The target is an ester cyclase from Actinomycetospora, possibly a single domain of it.

Target sequence: MTEDIEEKARASVEAFNRGDWDAVRATLAPGYIYEETGTNERYEGPDAVIAALQDWKTAFPDATGEIVRIATCGETSILEIVWHGTHFGPIDTGAGVLPPSGRAGSFWAVMWQEWDDGLLVHERHHIDLLTMLANIGAVPAPA

Starting nanobody sequence: DVQLQASGGGSVQAGGSLRLSCVASQNPSDFRSVGWYRQVPGSQRERVALIKHGVSIYAGSVEGRFTISRDNAKNSIYLQMNNLKPEDSAVYYCRAFDEELYWGQGTQVTVSS

Here is the predicted structure of the unmutated complex.
Amino acid sequence: MTEDIEEKARASVEAFNRGDWDAVRATLAPGYIYEETGTNERYEGPDAVIAALQDWKTAFPDATGEIVRIATCGETSILEIVWHGTHFGPIDTGAGVLPPSGRAGSFWAVMWQEWDDGLLVHERHHIDLLTMLANIGAVPAPA
Amino acid sequence: DVQLQASGGGSVQAGGSLRLSCVASQNPSDFRSVGWYRQVPGSQRERVALIKHGVSIYAGSVEGRFTISRDNAKNSIYLQMNNLKPEDSAVYYCRAFDEELYWGQGTQVTVSS
């Protein structure tokens, strides 16, 4: 059970890295809820979540998650990830647009994931949004 | 030169319905996303509903009550608003995004108790 969840969590990230949306969808429960901190985004259902992930791939077509650490407890998995990417596409900020900067960078994130019967039912993705924005020149870099 | 023209606002009692329409100068499917935002005086515009990648996405406060749709043949985007609440009172804006961001003129929705 625990090893099965860890394998599924790794496979889900690898599917995203490849842009294999059928494989990503296969991991998601029908009522899956995805949340991102920093951006304050919340999506319900596999279709909406995949659209949100595709937005990240629009902004960063080479977006790749490098899993640094996985911990599991019961039906919960926690992933420490470094996201790598190059800002080649526009970012919709709601009130405005960040045009592609061409800048490459990395930022840390943590995913808290809940599983049920081998399917992902909830994820809260804690994103270091300040670092991401600084990497692409949208805000000043920390000193 | 994208132009968006929103209409359909008005006054309604709580629990009522309104349908907003937005006519675009081109096929709505040409955009990365199309949708509706709203604004209360003194606040930032907030997302109400979007269509992106063929999927409708809603703010939590309107889920189950509002429905976004589009009619590509008529270059139109709609927002069906049911079971309206006083908290839904705002100026509503049609919005489209591709490489740039385009806004329609606002249409006022007023929901009285």

Nothing here is measured in a lab: the structures and binding outcomes are all computational predictions.

Is this binder improved by changing phenylalanine 97 to isoleucine in its CDR3 loop (numbering sequentially along each chain)?

Prediction: It appears not; binding worsens. The binder's Phe97 rests against Pro90, Asp92 and Val97 in a target loop, and with isoleucine there is no reliable picture of the complex. Both side chains are hydrophobic, so the broad, flat ring may be what matters. The starting sequence remains the working design.

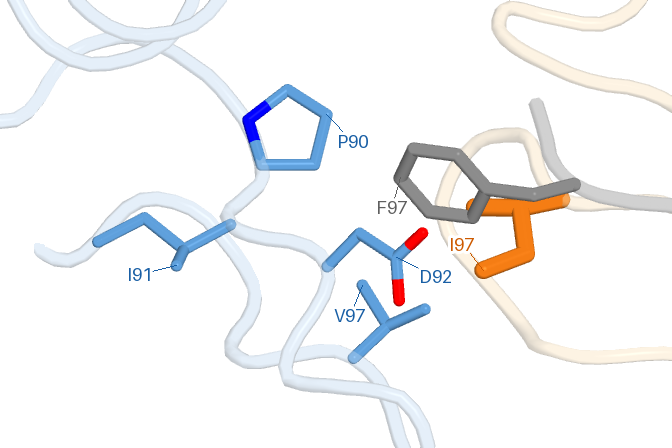
Phenylalanine 97 to isoleucine, with the old side chain in gray, the new one in orange and target Pro90, Ile91, Asp92 and Val97 in blue. Here and below, any dashes link polar atoms that lie close in one sampled model; only those that persist from model to model count as bonds in the text.

If a variant were built with lysine 52 to isoleucine in CDR2 and arginine 95 to serine in CDR3, would it beat the working design?

Prediction: Probably not; it would fall far short. The binder's Lys52 forms a salt bridge with target Asp55, and its Arg95 forms one with target Asp92 while hydrogen bonding to the backbone of Gly94. The variant cannot be placed with confidence. Losing positive charges that face acidic residues is a likely cause, though this step cannot divide the blame.

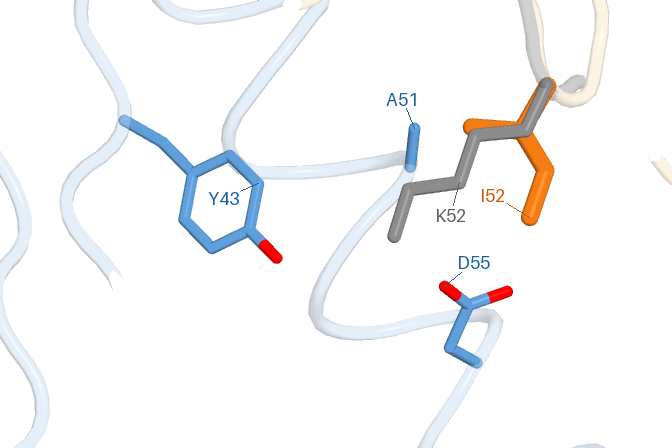
Lysine 52 to isoleucine, overlaid on the earlier pose, with target Tyr43, Ala51 and Asp55.

With serine 56 to threonine in CDR2 and phenylalanine 97 to isoleucine in CDR3, is binding stronger or weaker?

Prediction: Much weaker. The binder's Ser56 has no lasting contact with the target, whereas replacing Phe97 again takes the ring away from the target loop. The drop is larger than with isoleucine alone, but without a dependable structure, the contacts cannot say what threonine changes.

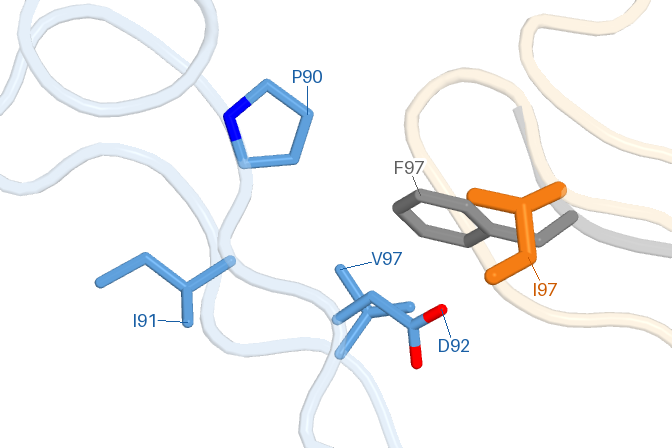
Phenylalanine 97 to isoleucine, beside target Pro90, Ile91, Asp92 and Val97.

What is the binding outcome of lysine 52 to histidine together with phenylalanine 97 to methionine?

Prediction: Severely impaired binding, with no clear docking position. Histidine is shorter than lysine and usually neutral, making it a doubtful partner for target Asp55. Methionine offers the target loop a flexible chain in place of a rigid ring. Either edit, or both, could be responsible.

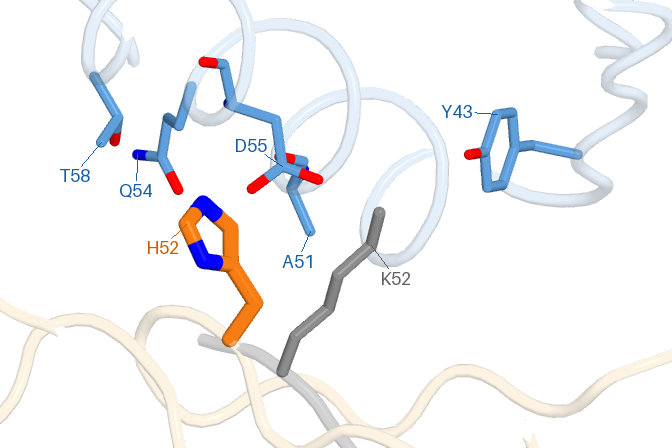
Lysine 52 to histidine, among target Tyr43, Ala51, Gln54, Asp55 and Thr58.

Does changing aspartate 98 to glycine in CDR3 improve the binder?

Prediction: It appears so. Either residue only grazes target Pro90, and the differences show up elsewhere. The binder's Lys52 gains a hydrogen bond to target Tyr43, and Phe97 now reaches target Ile91. Meanwhile, its His53 loses a hydrogen bond to target Gln54, and Glu99 eases off target Pro90. Glycine may let CDR3 settle more comfortably, or it may help to shed a negative charge near an acidic surface. The edit joins the working design.

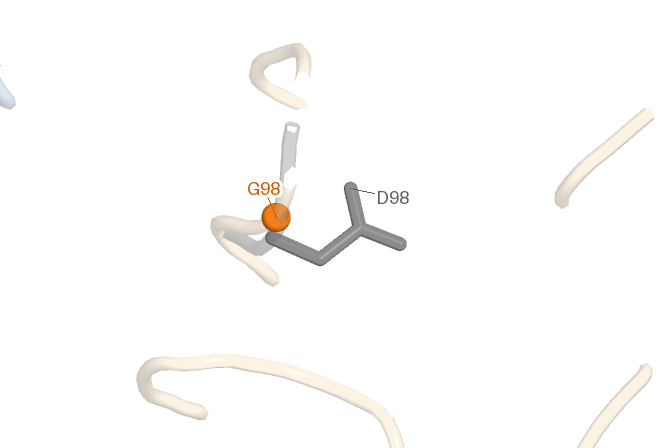
Aspartate 98 to glycine, with no target residue near enough to be drawn.

Would a variant carrying phenylalanine 97 to arginine bind better than this new working design?

Prediction: Probably not; it would trail by a wide margin. The ring lies against target Pro90, Ile91, Asp92 and Val97, and no convincing complex emerges without it. Arginine could in principle pair with Asp92, but the rest of this patch is nonpolar and probably suits a charged group poorly.

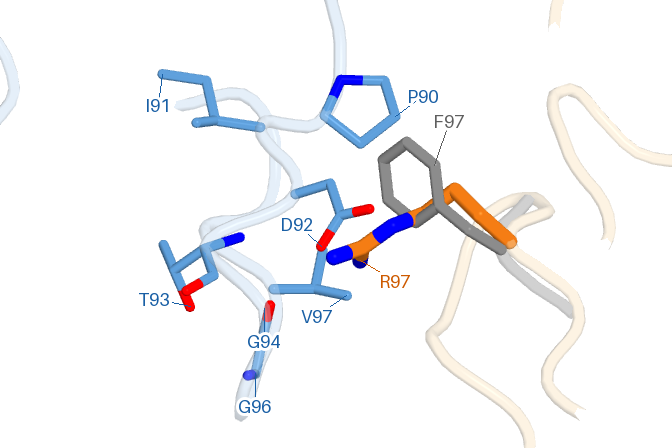
Phenylalanine 97 to arginine, overlaid on the earlier pose, with target loop residues including Pro90, Ile91, Asp92 and Val97.

Stronger or weaker: which describes binding after histidine 53 to arginine and serine 56 to proline, both in CDR2?

Prediction: Much stronger. The binder's His53 touches Ala51 and Gln54 on a target helix and hydrogen bonds to Asp55. Arg53 keeps that packing, forms a salt bridge with Asp55, and hydrogen bonds to target Thr58 and the backbone of Gln54. Its length and charge seem well matched to this helix.

Pro56, like the serine before it, has no steady partner on the target, though it might stiffen CDR2. Some packing is lost, as binder Arg32, Val55 and Phe97 part from target Pro90, Ala51 and Ile91, respectively. Neither edit is tested alone, so the gain belongs to the pair, and both are carried forward.

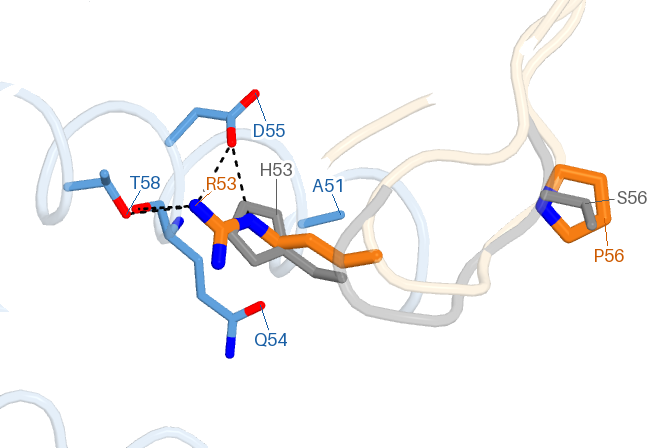
Histidine 53 to arginine and serine 56 to proline, with target Ala51, Gln54, Asp55 and Thr58.

How does binding respond to glutamate 100 to threonine in CDR3?

Prediction: Essentially unchanged binding. The binder's Glu100 makes no consistent contact, and threonine merely brushes target Val97. The position seems too peripheral for this swap to matter, and the working design keeps its glutamate.

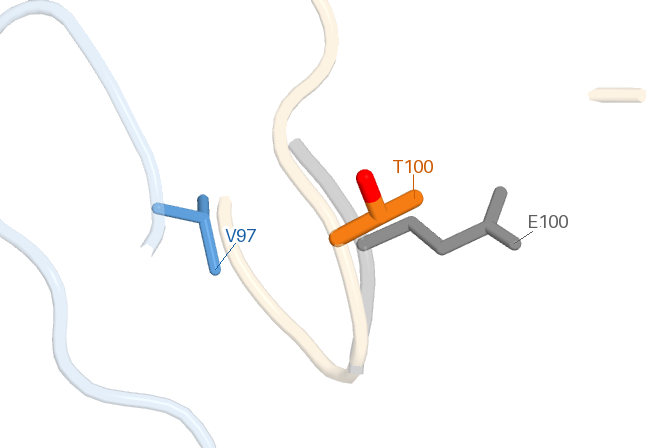
Glutamate 100 to threonine, near target Val97.

Is the binder improved by changing arginine 95 to tyrosine in CDR3?

Prediction: It appears not; binding worsens sharply. Tyrosine still hydrogen bonds to target Asp92, but the salt bridge is gone, as is the hydrogen bond to the backbone of target Gly94. Tyr37 in the binder's framework also loses touch with Gly94. A neutral hydrogen bond donor looks like a poor substitute for a positive charge here.

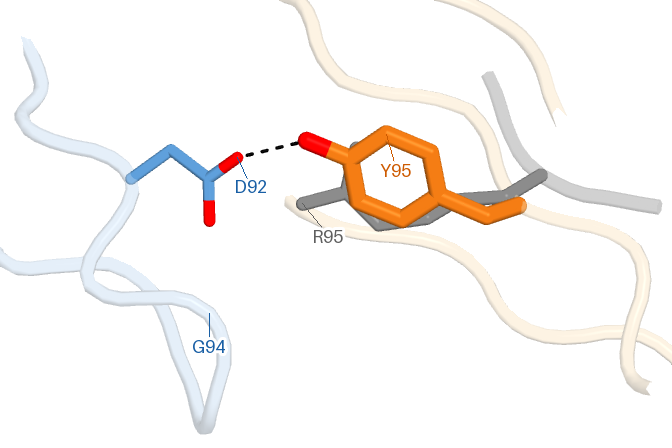
Arginine 95 to tyrosine, with target Asp92 and Gly94.

Suppose a variant were made with arginine 32 to glutamine in CDR1: would it outdo the working design?

Prediction: Most likely, yes. The binder's Arg32 forms a salt bridge with target Asp55 and leans on Thr58. Glutamine simply hydrogen bonds to Asp55, and binder Phe97 regains target Ile91. Since the binder's Lys52 and Arg53 already pair with that aspartate, a neutral partner may relieve a crowd of positive charges. The working design takes on Gln32.

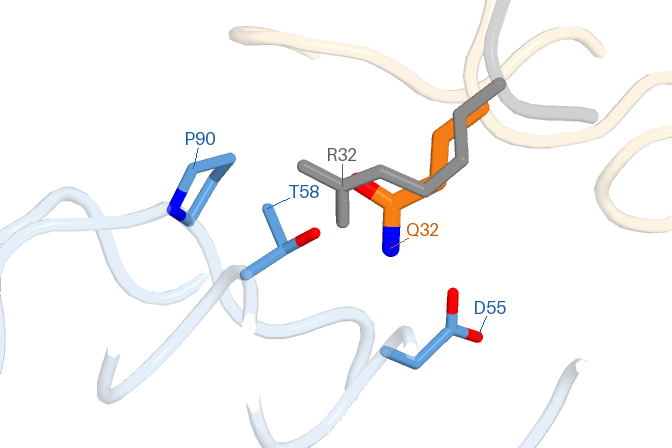
Arginine 32 to glutamine, with target Asp55, Thr58 and Pro90.

Does binding come out stronger or weaker with arginine 53 to glycine and valine 55 to isoleucine in CDR2?

Prediction: Far weaker, and the binder's placement becomes uncertain. Glycine has no side chain to replace arginine's links to target Ala51, Gln54, Asp55 and Thr58. Isoleucine adds bulk where the binder's Val55 meets target Asp47 and Ala48. Losing the arginine is a plausible cause, but crowding could also contribute.

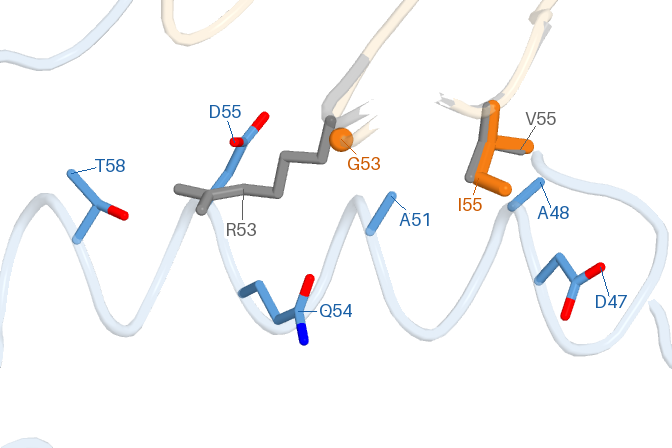
Arginine 53 to glycine and valine 55 to isoleucine, along target Asp47, Ala48, Ala51, Gln54, Asp55 and Thr58.

What does leucine 101 to phenylalanine in CDR3 do to binding?

Prediction: Impaired binding. The binder's Leu101 sits against target Gly96 and Val97. Phenylalanine keeps those contacts and spreads onto Asp92 and Gly94, but binder Arg95 loses its hydrogen bond to the Gly94 backbone. The ring may be intruding on an interaction worth more than the added packing.

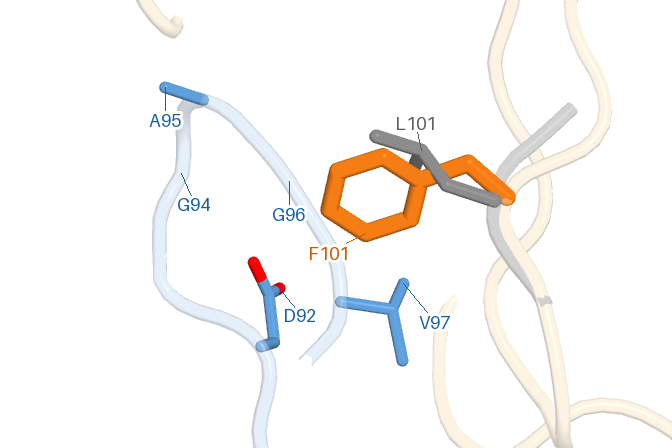
Leucine 101 to phenylalanine, with target Asp92, Gly94, Ala95, Gly96 and Val97.

Does glutamate 99 to aspartate in CDR3 make a better binder?

Prediction: It appears not; little changes. Both side chains only skim target Pro90 and Val97. Shortening a residue at the rim while keeping its charge probably alters little that the target encounters, and Glu99 stays.

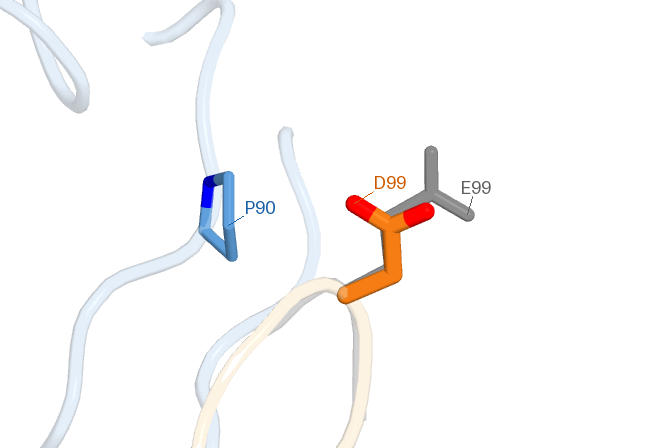
Glutamate 99 to aspartate, near target Pro90.

If the leucine 101 to tyrosine variant were built, would it beat the working design?

Prediction: Probably not; it would fall far behind. Tyrosine covers the same target residues as phenylalanine and adds hydrogen bonds to Asp92 and the backbones of Gly94 and Gly96. Yet the binder's Arg95 again loses its bond to Gly94. Both rings seem to disturb that arginine, and tyrosine's hydroxyl may also compete for its partners. A busier interface need not be a better one.

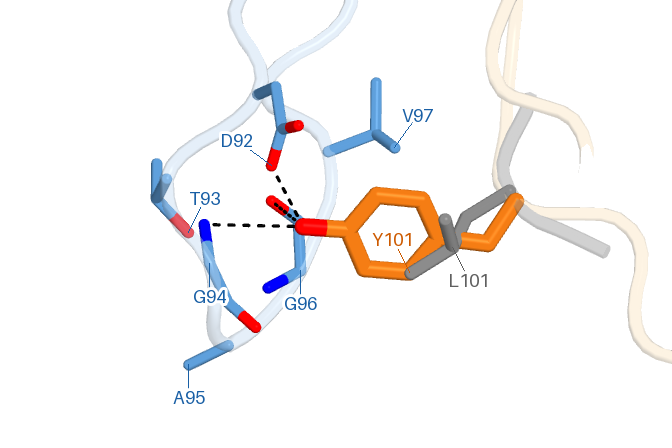
Leucine 101 to tyrosine, beside the target stretch from Asp92 to Val97.

On the current working design, does phenylalanine 97 to isoleucine make binding stronger or weaker?

Prediction: Much weaker. Without the ring against target Pro90, Ile91, Asp92 and Val97, the complex again has no trustworthy arrangement. The gains elsewhere apparently cannot cover for it, so Phe97 stays.

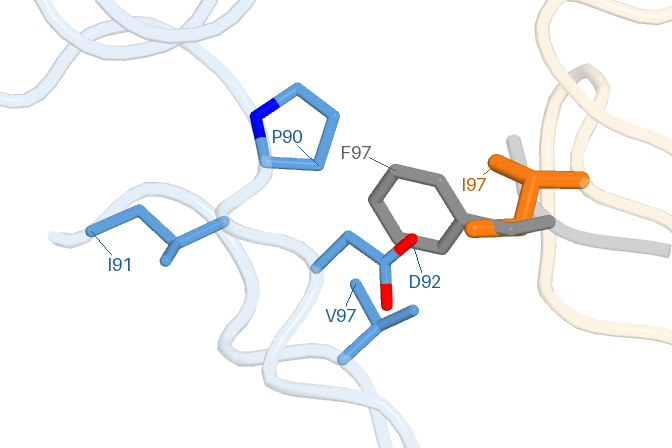
Phenylalanine 97 to isoleucine, with target Pro90, Ile91, Asp92 and Val97.

The best design overall carries arginine 32 to glutamine, histidine 53 to arginine, serine 56 to proline and aspartate 98 to glycine. It is predicted to bind far better than the starting nanobody, with a confidently modelled interface.

Final sequence: DVQLQASGGGSVQAGGSLRLSCVASQNPSDFQSVGWYRQVPGSQRERVALIKRGVPIYAGSVEGRFTISRDNAKNSIYLQMNNLKPEDSAVYYCRAFGEELYWGQGTQVTVSS

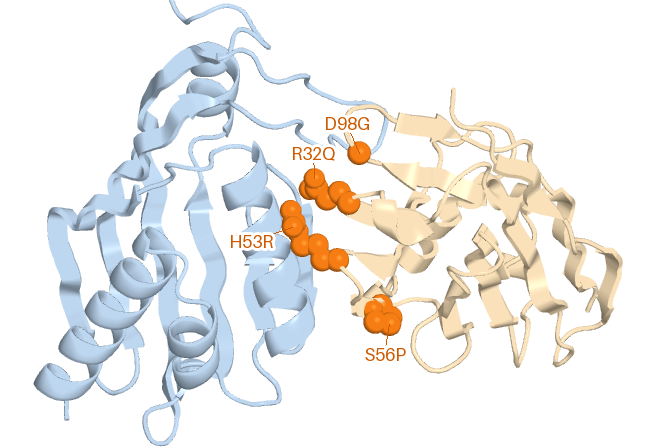
The whole final complex, with the target in pale blue, the binder in pale orange and the side chains that differ from the start as orange spheres.

Along the target's helix, the predictions favor long, positive side chains at binder positions 52 and 53 to pair with target Asp55, with a neutral glutamine at 32 in place of yet another arginine. The binder's Val55 and Ile57 supply nearby packing, and its framework Arg47 pairs with target Glu41, though none of these is tested alone. Proline at binder position 56 is favored in company with Arg53.

At the target's loop, the predictions favor a binder with Arg95 to engage target Asp92 and the Gly94 backbone, the Phe97 ring over the mostly nonpolar patch, a modestly sized leucine at 101, and glycine over aspartate at 98. Positions 99 and 100 seem indifferent to the swaps tried. The things to avoid are stripping the charge from 52, 53 or 95, giving up the ring at 97, and adding a ring at 101, where extra contacts appear to come at Arg95's expense.